The target was the DUF5067 domain-containing protein from Streptococcus.

Target sequence: MKKMLLGGVLFISATTLVACSKSSDEETTTTSIEIIKESSSSKEETSHNLSFDESYTFTEADMHVTGYESTGLKMTIQKPVIDENIDLKEGYPEEEYSKFEGKKALVVTTIVENTSSDYIDLGGWTVLDSEGKTLDYTFTNVSTQPVDGLTSGQKATIVDVYLLSDDNPVTVSYENATWK

Starting minibinder sequence: GPPDPSDAKKEAYYLVIKFEIIHYARKLRGIPGSVVDEPLEEAAEMLQPAENPDKSFSEILEEIKERIREAREER

Folding the sequences together gives this model.
């Protein structure tokens, strides 16, 4: 197509780059300088905060933060629900029953899609309760078979169940993204 | 028709072990499929009715998790 749009693109490369920041000029600077040096190296965007039901597609910038090859993975985590009809003990021997005392089944449904041209290996989600404690995964009759990864264009709906001790909200994280 | 109750119970125990172990390996990332599949096959044999199991369900789970952790550390 031949439409030339005039984009005024500007850059000034200018540059300036001033730098600046040697402004920690006190002796507290030793600690501040080290913190600032570490902070400078950690000023990259390191996390994404999403609401449940929102989709996020991981980028190459995320890979540089996490080290995981998840570029192009689109993930949607639905708002978790407590399902009181799930029998947590089903499938387990009686010696395991004590781990279910005081627990409710928290059902987490995640939709994943590989929008890239490469295979994407999937890790596990982390689910935290309102006190920041990691919830334990458990197998139930509604759990889907685990998905180790997705080939290009593949989409899956994954249902996992976690043990929750109260009715307070949870967060669900994967790599550097967190849903709440 | 439903399967024999004892066979259904064993299959349920195996499915629990399988899902727990695969989920565990996924959280660690980078675990080769062979590192997971071999212990799961052994667990299926331990759960056979004719097997006289020397280990509890939780011991089997923990041994498999330990083998996975060891394999990760060797990388």
């Amino acid at each position: 197509m031949k439409k030339m749009l005039l984009g005024g693109v500007l850059f000034i490369s200018a540059t300036t780059l001033v730098a600046c920041s040697k402004s920690s000029d006190e002796e507290t600077t030793t600690t501040s300088i080290e913190i600032i040096k570490e902070s400078s190296s950690s000023k990259e965007e390191t996390s994404h905060n999403l609401s449940f039901d929102e989709s996020y597609t991981f980028t190459e910038a995320d890979m540089h933060v996490t080290g995981y090859e998840s570029t192009g993975l689109k993930m949607t985590i639905q708002k978790p629900v407590i399902d009181e009809n799930i029998d947590l003990k089903e499938g387990y021997p009686e010696e395991e029953y004590s781990k279910f005392e005081g627990k409710k089944a928290l059902v987490v449904t995640t939709i994943v899609e590989n929008t890239s041209s490469d295979y994407i290996d999937l890790g596990g989600w982390t689910v935290l309760d309102s006190e920041g404690k990691t919830l334990d995964y458990t197998f139930t009759n509604v759990s889907t078979q685990p998905v180790d990864g997705l080939t290009s264009g593949q989409k899956a709906t994954i249902v996992d169940v976690y043990l929750l001790s109260d009715d307070n909200p949870v967060t669900v994280s994967y790599e550097n993204a967190t849903w709440k | 028709g439903p399967p024999d109750p004892s066979d259904a119970k064993k299959e349920a125990y195996y499915l629990v072990i399988k899902f727990e172990i695969i989920h565990y390996a996924r959280k660690l990332r980078g675990i080769p499929g062979s590192v997971v599949d071999e212990p799961l096959e052994e667990a299926a044999e331990m759960l056979q009715p004719a097997e006289n199991p020397d280990k509890s369900f939780s011991e089997i789970l923990e041994e498999i998790k330990e083998r996975i952790r060891e394999a990760r550390e060797e990388r």

All structures and binding outcomes described here were predicted computationally rather than measured.

In the first step, F19->M/R29->K/F57->E gave what was likely a far poorer binder than the starting design, which served as the reference. In the binder's first helix, M19 retained only F139 and P146 from the broad target patch that F19 had covered. In the following loop, K29 kept the salt bridge to target E175 but lost the one to D121. In the third helix, E57 replaced aromatic packing on target Y92, P93 and E96 with a negative charge beside E96. Any of these changes could have contributed.

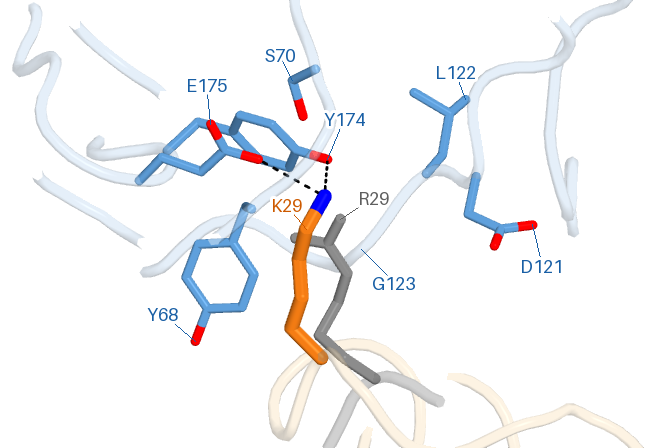
R29->K near target D121, Y174 and E175, with the old side chain in gray, the new one in orange and target residues in blue. Each close-up shows one of several predicted models, with close polar atoms joined by dashes; some don't hold up in repeat predictions, and the text doesn't count them.

The A12->S/Y13->S/R26->H mutant looked, in the prediction, like a large step backward. Binder S12 gained contact with target G91, but S13 was too small to reproduce the tyrosine's packing along the G91, Y92 and P93 loop. Further along the first helix, H26 exchanged a hydrogen bond to the target's G123 backbone for one to D148. The binder also shifted on the target, and no single mutation could be held responsible.

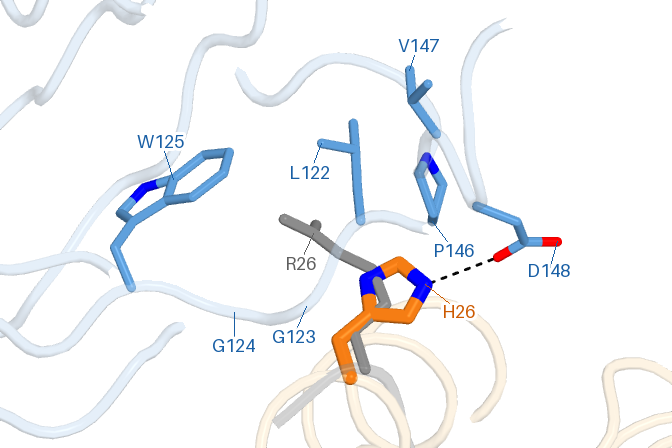
R26->H beside target G123, G124 and D148.

Carrying F19->H/E20->A/S56->P, the binder was predicted to bind far worse than the reference, and it could not be placed reliably on the target. Binder E20 had formed a hydrogen bond with target Y92 and a salt bridge with K99, neither of which an alanine side chain can make. Its removal was a plausible cause, although the changes at F19 and at S56, a loop residue grazing target E95, were not separated from it.

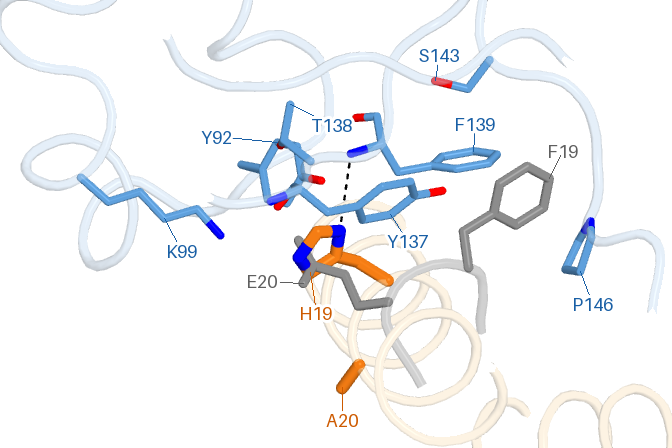
F19->H/E20->A among target Y92, K99, Y137, F139 and P146.

The E20->M/R29->L/S58->G change was computed to hurt binding severely, leaving the binding mode uncertain. Two charged binder residues became hydrophobic, so position 20 could no longer pair with target K99, nor position 29 with D121 and E175. Glycine may also have loosened the third helix, where binder S58 had made a backbone hydrogen bond to target E95.

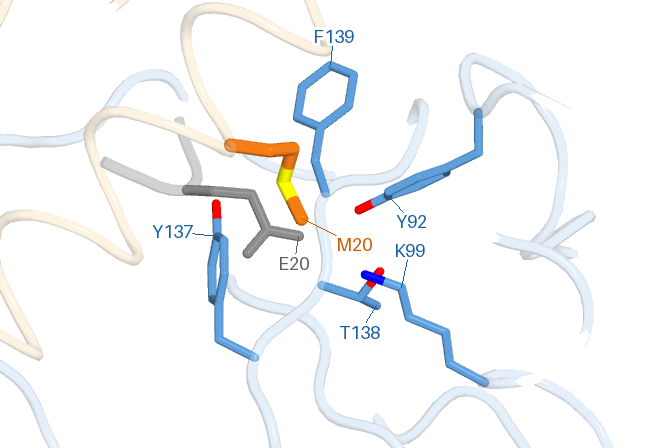
E20->M, overlaid on the earlier design's pose, near target Y92 and K99.

With E20->R/K27->N/R29->K, the design was likely a far poorer binder than the reference, and no dependable complex emerged. Arginine at binder position 20 would have set a positive charge against target K99. The other mutations shortened the side chain that had rested on target G124 and removed the guanidinium group that had bridged D121 and E175.

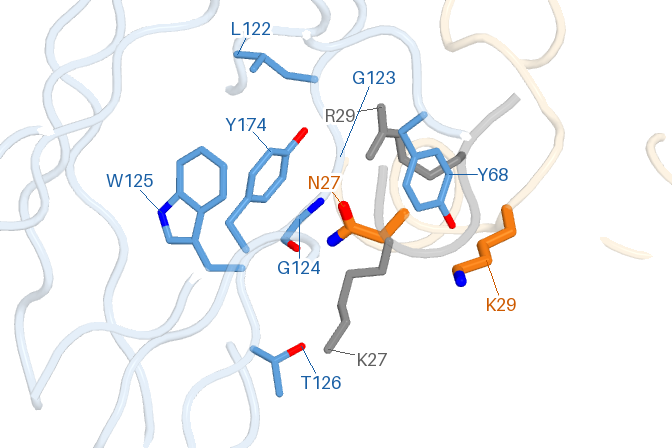
K27->N/R29->K, overlaid on the earlier design's pose, near target Y68, G124 and Y174.

The E20->F mutant appeared to be a major setback for predicted binding. The new ring packed against target Y92, Y137 and T138, but the hydrogen bond to Y92 and the salt bridge to K99 disappeared. Binder L15, V16 and F19 also lost some packing. This single mutation suggested that the site valued the glutamate's polar interactions above added hydrophobic surface.

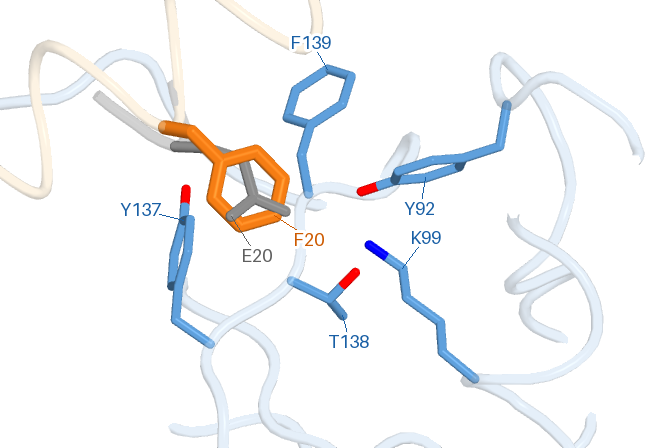
E20->F beside target Y92, K99, Y137 and T138.

Bearing H23->D, the binder was expected to bind much worse than the reference, and its position on the target became uncertain. Binder H23, in the first helix, had lain against target Y137. A short, charged aspartate was probably a poor substitute for a ring beside this aromatic surface.

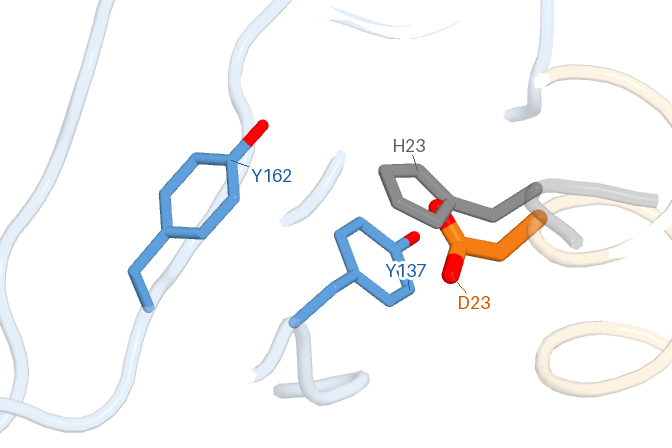
H23->D near target Y137 and Y162.

The R26->A change sharply weakened predicted binding and yielded no trustworthy pose. Binder R26 had packed along target G123 and G124 and donated a hydrogen bond to the G123 backbone. Alanine could in principle have preserved the backbone-to-backbone bond with G124, so the result implied that the side chain itself mattered.

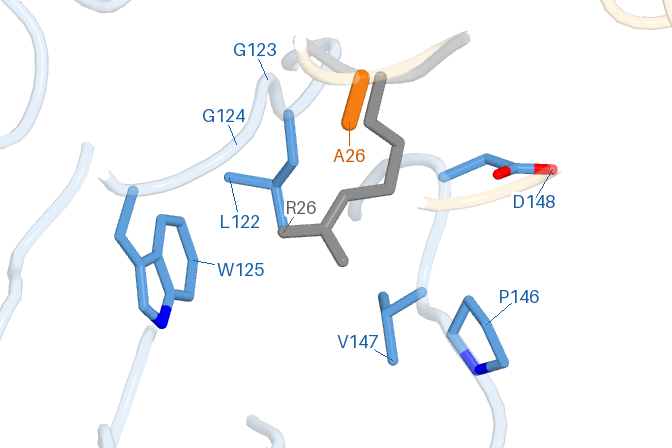
R26->A, overlaid on the earlier design's pose, beside target L122, G123 and G124.

V16->L produced what was likely a much poorer binder than the reference. Leucine touched the same target residues as valine, namely G91, Y92 and F139. However, binder Y13 lost its packing on G91 and Y92, and L15 lost its packing on F139. The longer side chain may have held this part of the first helix away from the target.

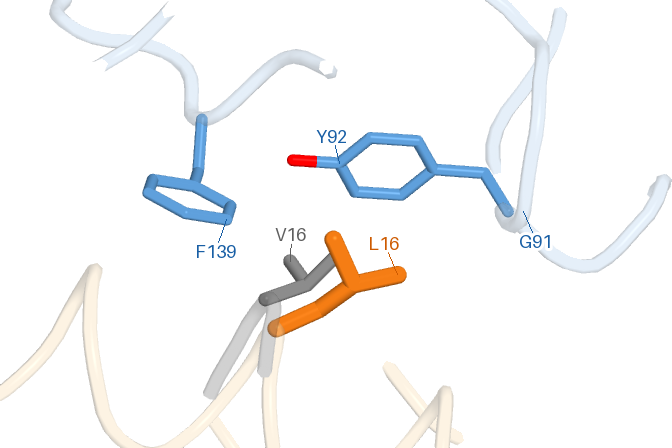
V16->L between target G91, Y92 and F139.

The Y13->G/L15->W/V16->R mutant was modelled as a steep decline, with no well-supported placement on the target. The mutations removed the binder ring that had covered target G91, Y92 and P93, added bulk beside F139, and put a long, charged residue where even leucine had fared badly. Their separate effects were unresolved, and the starting design remained the reference.

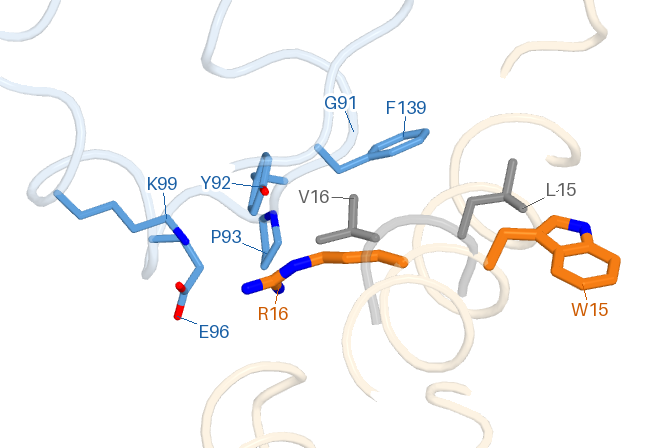
L15->W/V16->R, overlaid on the earlier design's pose, near target G91, Y92 and F139.

Carrying R26->K, the binder was predicted to bind better than the reference. Lysine kept the packing on target G123 and the backbone bond with G124, while its amino group bonded to the backbones of L122 and V147 instead of G123. Binder F19 and R29 gave up packing on target S143 and L122, respectively. A compact positive group on a flexible chain seemed to fit between these target loops better than arginine's broad tip, and alanine could offer no such bonds. This design became the reference.

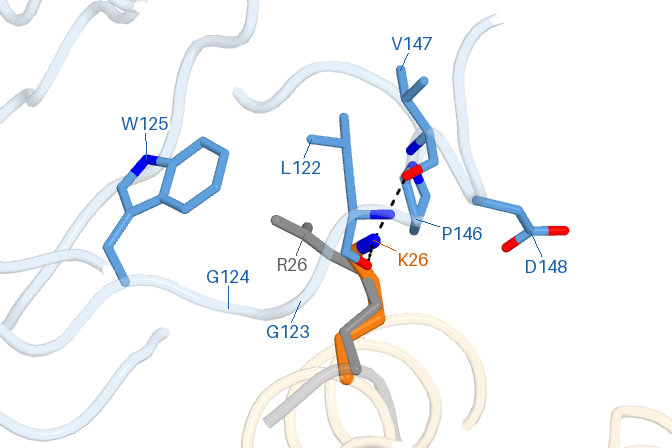
R26->K among target L122, G123, G124 and V147.

The E20->F/K27->V/A43->F change was expected to damage binding heavily, and the complex could not be modelled with confidence. Binder E20, which in the new reference also packed on target Y137, was again deprived of its charge. Valine shortened the side chain beside target G124, while A43, in the binder's second helix, had made no persistent target contact. The earlier result for E20->F offered a likely, though perhaps partial, explanation.

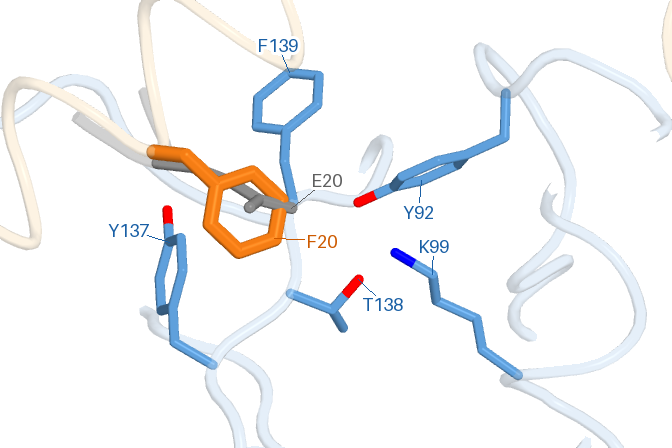
E20->F near target Y92, K99 and Y137.

K18->Y/F19->H/E20->F likely made a far poorer binder than the reference, again without a credible pose. Binder K18 had not engaged the target consistently, whereas F19 had packed on target F139, Q145 and P146. Because the polar bonds of binder E20 were removed at the same time, the step said little about the other two mutations.

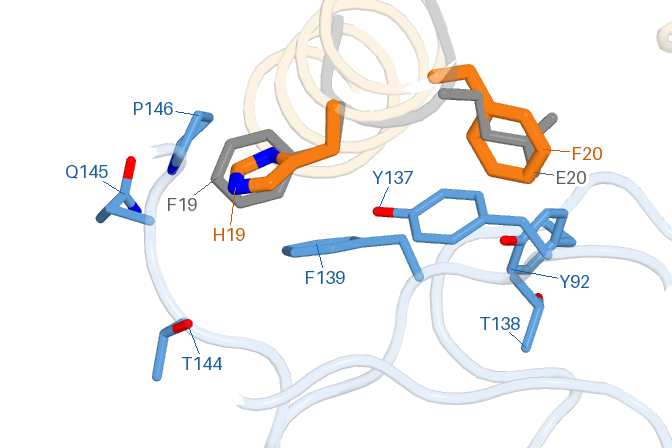
F19->H/E20->F among target Y92, Y137, F139 and P146.

The L15->T/F19->H/N52->D mutant looked like an improvement in predicted binding. Binder T15 packed on target F139, which L15 had only brushed in the reference, although V16 lost its contact with that ring. H19 retained packing on target F139 and P146, and binder S58 gained a hydrogen bond to target E95. In a binder loop, D52 made no lasting target contact. The gain could not be assigned to one mutation, but histidine was evidently acceptable at position 19 here, with E20 intact. All three mutations were carried into the new reference.

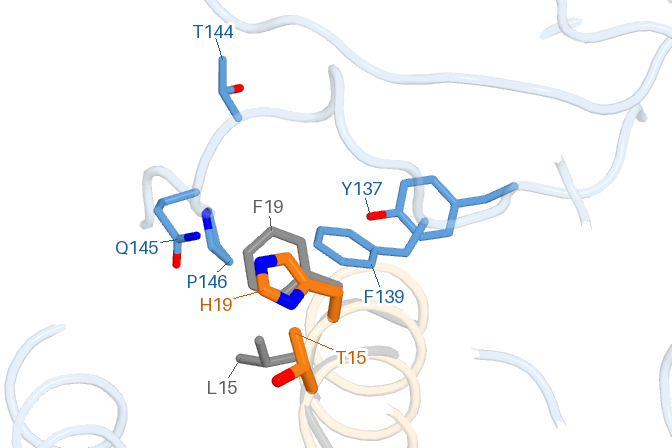
L15->T/F19->H near target F139 and P146, with the old binder overlaid on the new pose.

With A12->T, the binder was computed to bind worse than the reference. Threonine packed on target G91, which alanine had scarcely reached, so the contacts did not explain the decline. A beta-branched residue may have suited the binder's first helix less well than alanine at this position.

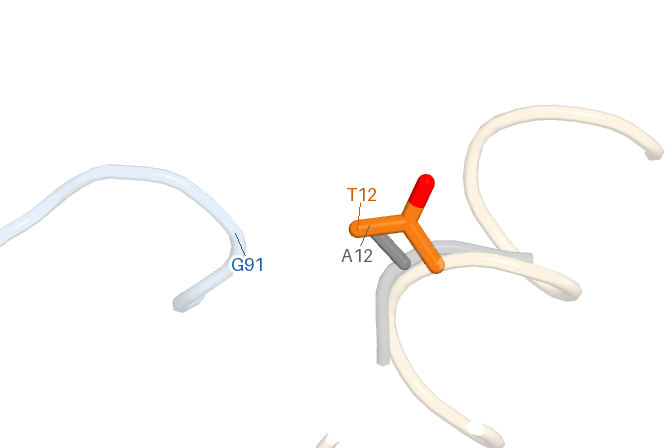
A12->T beside target G91.

The A12->T/E20->F/E51->D change hurt predicted binding. Binder T12 again met target G91, and F20 traded the glutamate's polar bonds for packing across target Y92, Y137, T138 and F139. Binder V16 lost contact with target G91, and S58 lost its bonds to target E95 while gaining a backbone bond to E96. Binder position 51, in a loop, had no stable target contact before or after. The first two mutations had each been unfavorable alone, so the effect of the third remained unknown.

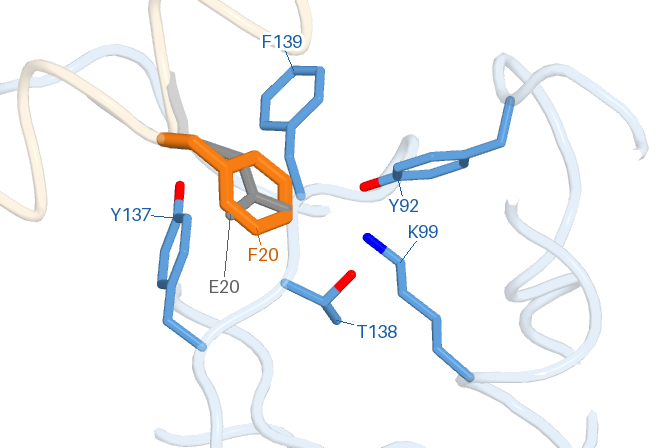
E20->F among target Y92, K99, Y137, T138 and F139.

Introduced alone, E20->F gave what was likely a poorer binder than the reference, although the penalty was milder than in the starting design. The ring again lay on target Y92, Y137, T138 and F139 at the expense of the polar bonds to Y92 and K99. Binder F57 and S58 also lost their hydrogen bonds to target E95, suggesting that the disturbance extended to the third helix.

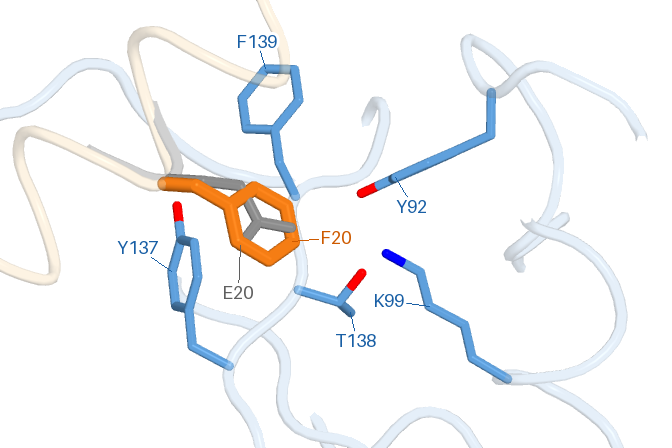
E20->F beside target Y92, K99 and F139.

The E45->A mutant appeared, by prediction, to be a step backward. This position in the binder's second helix made no sustained target contact with either side chain, so the interface offered no explanation. An indirect effect on the binder's fold or overall charge was possible.

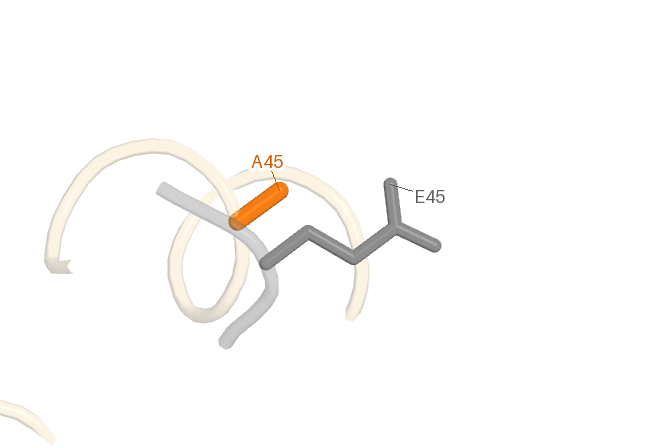
E45->A, with the old binder overlaid on the new pose and no target residue close enough to be drawn.

The best design overall carried L15->T/F19->H/R26->K/N52->D. It was predicted to bind far better than the starting design, and its interface was modelled with confidence.

Final minibinder sequence: GPPDPSDAKKEAYYTVIKHEIIHYAKKLRGIPGSVVDEPLEEAAEMLQPAEDPDKSFSEILEEIKERIREAREER

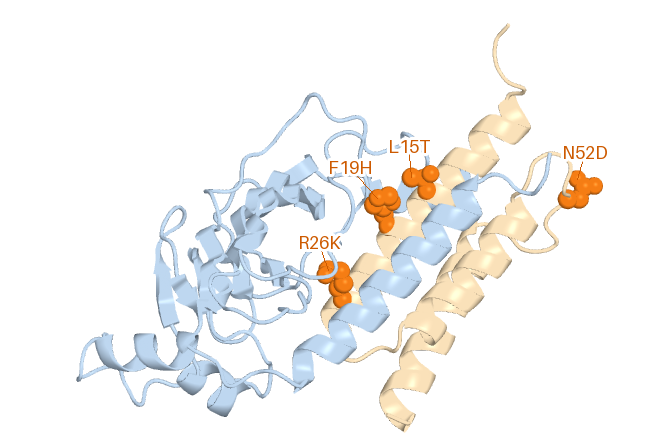
The final complex, with the target in pale blue, the binder in pale orange and the side chains that differ from the start as orange spheres.

Taken together, the predictions favored a first helix presenting well-fitted side chains to the target's loops, with charges matched to nearby partners. Single mutations gave the clearest guidance. Binder position 20 favored glutamate, which bonded to target Y92 and K99, and every design that replaced it fared worse. Position 26 favored lysine, which reached the backbones of target L122 and V147. Position 23 favored histidine over aspartate, with the ring packing on target Y137 and, in the final design, bonding to Y162. Near target G91 and Y92, the smaller options were preferred: alanine at binder position 12 and valine at 16.

Other preferences rested on combined mutations and were less certain. The best design retained the aromatic binder residues Y13 and F57 against target Y92 and P93, R29 between target D121 and E175, K27 on target G124, and S58 bonded to target E95 and E96. It also accommodated the moderately polar T15 and H19 against target F139, while binder I22, which was never varied, packed on target P146. The predictions argued against trading salt bridges for hydrophobic bulk, truncating position 26, enlarging positions 12 and 16, and probably placing like charges beside target E96 or K99. They also cautioned against assuming that an added contact would help, or that a residue outside the interface, such as binder E45, could be changed freely.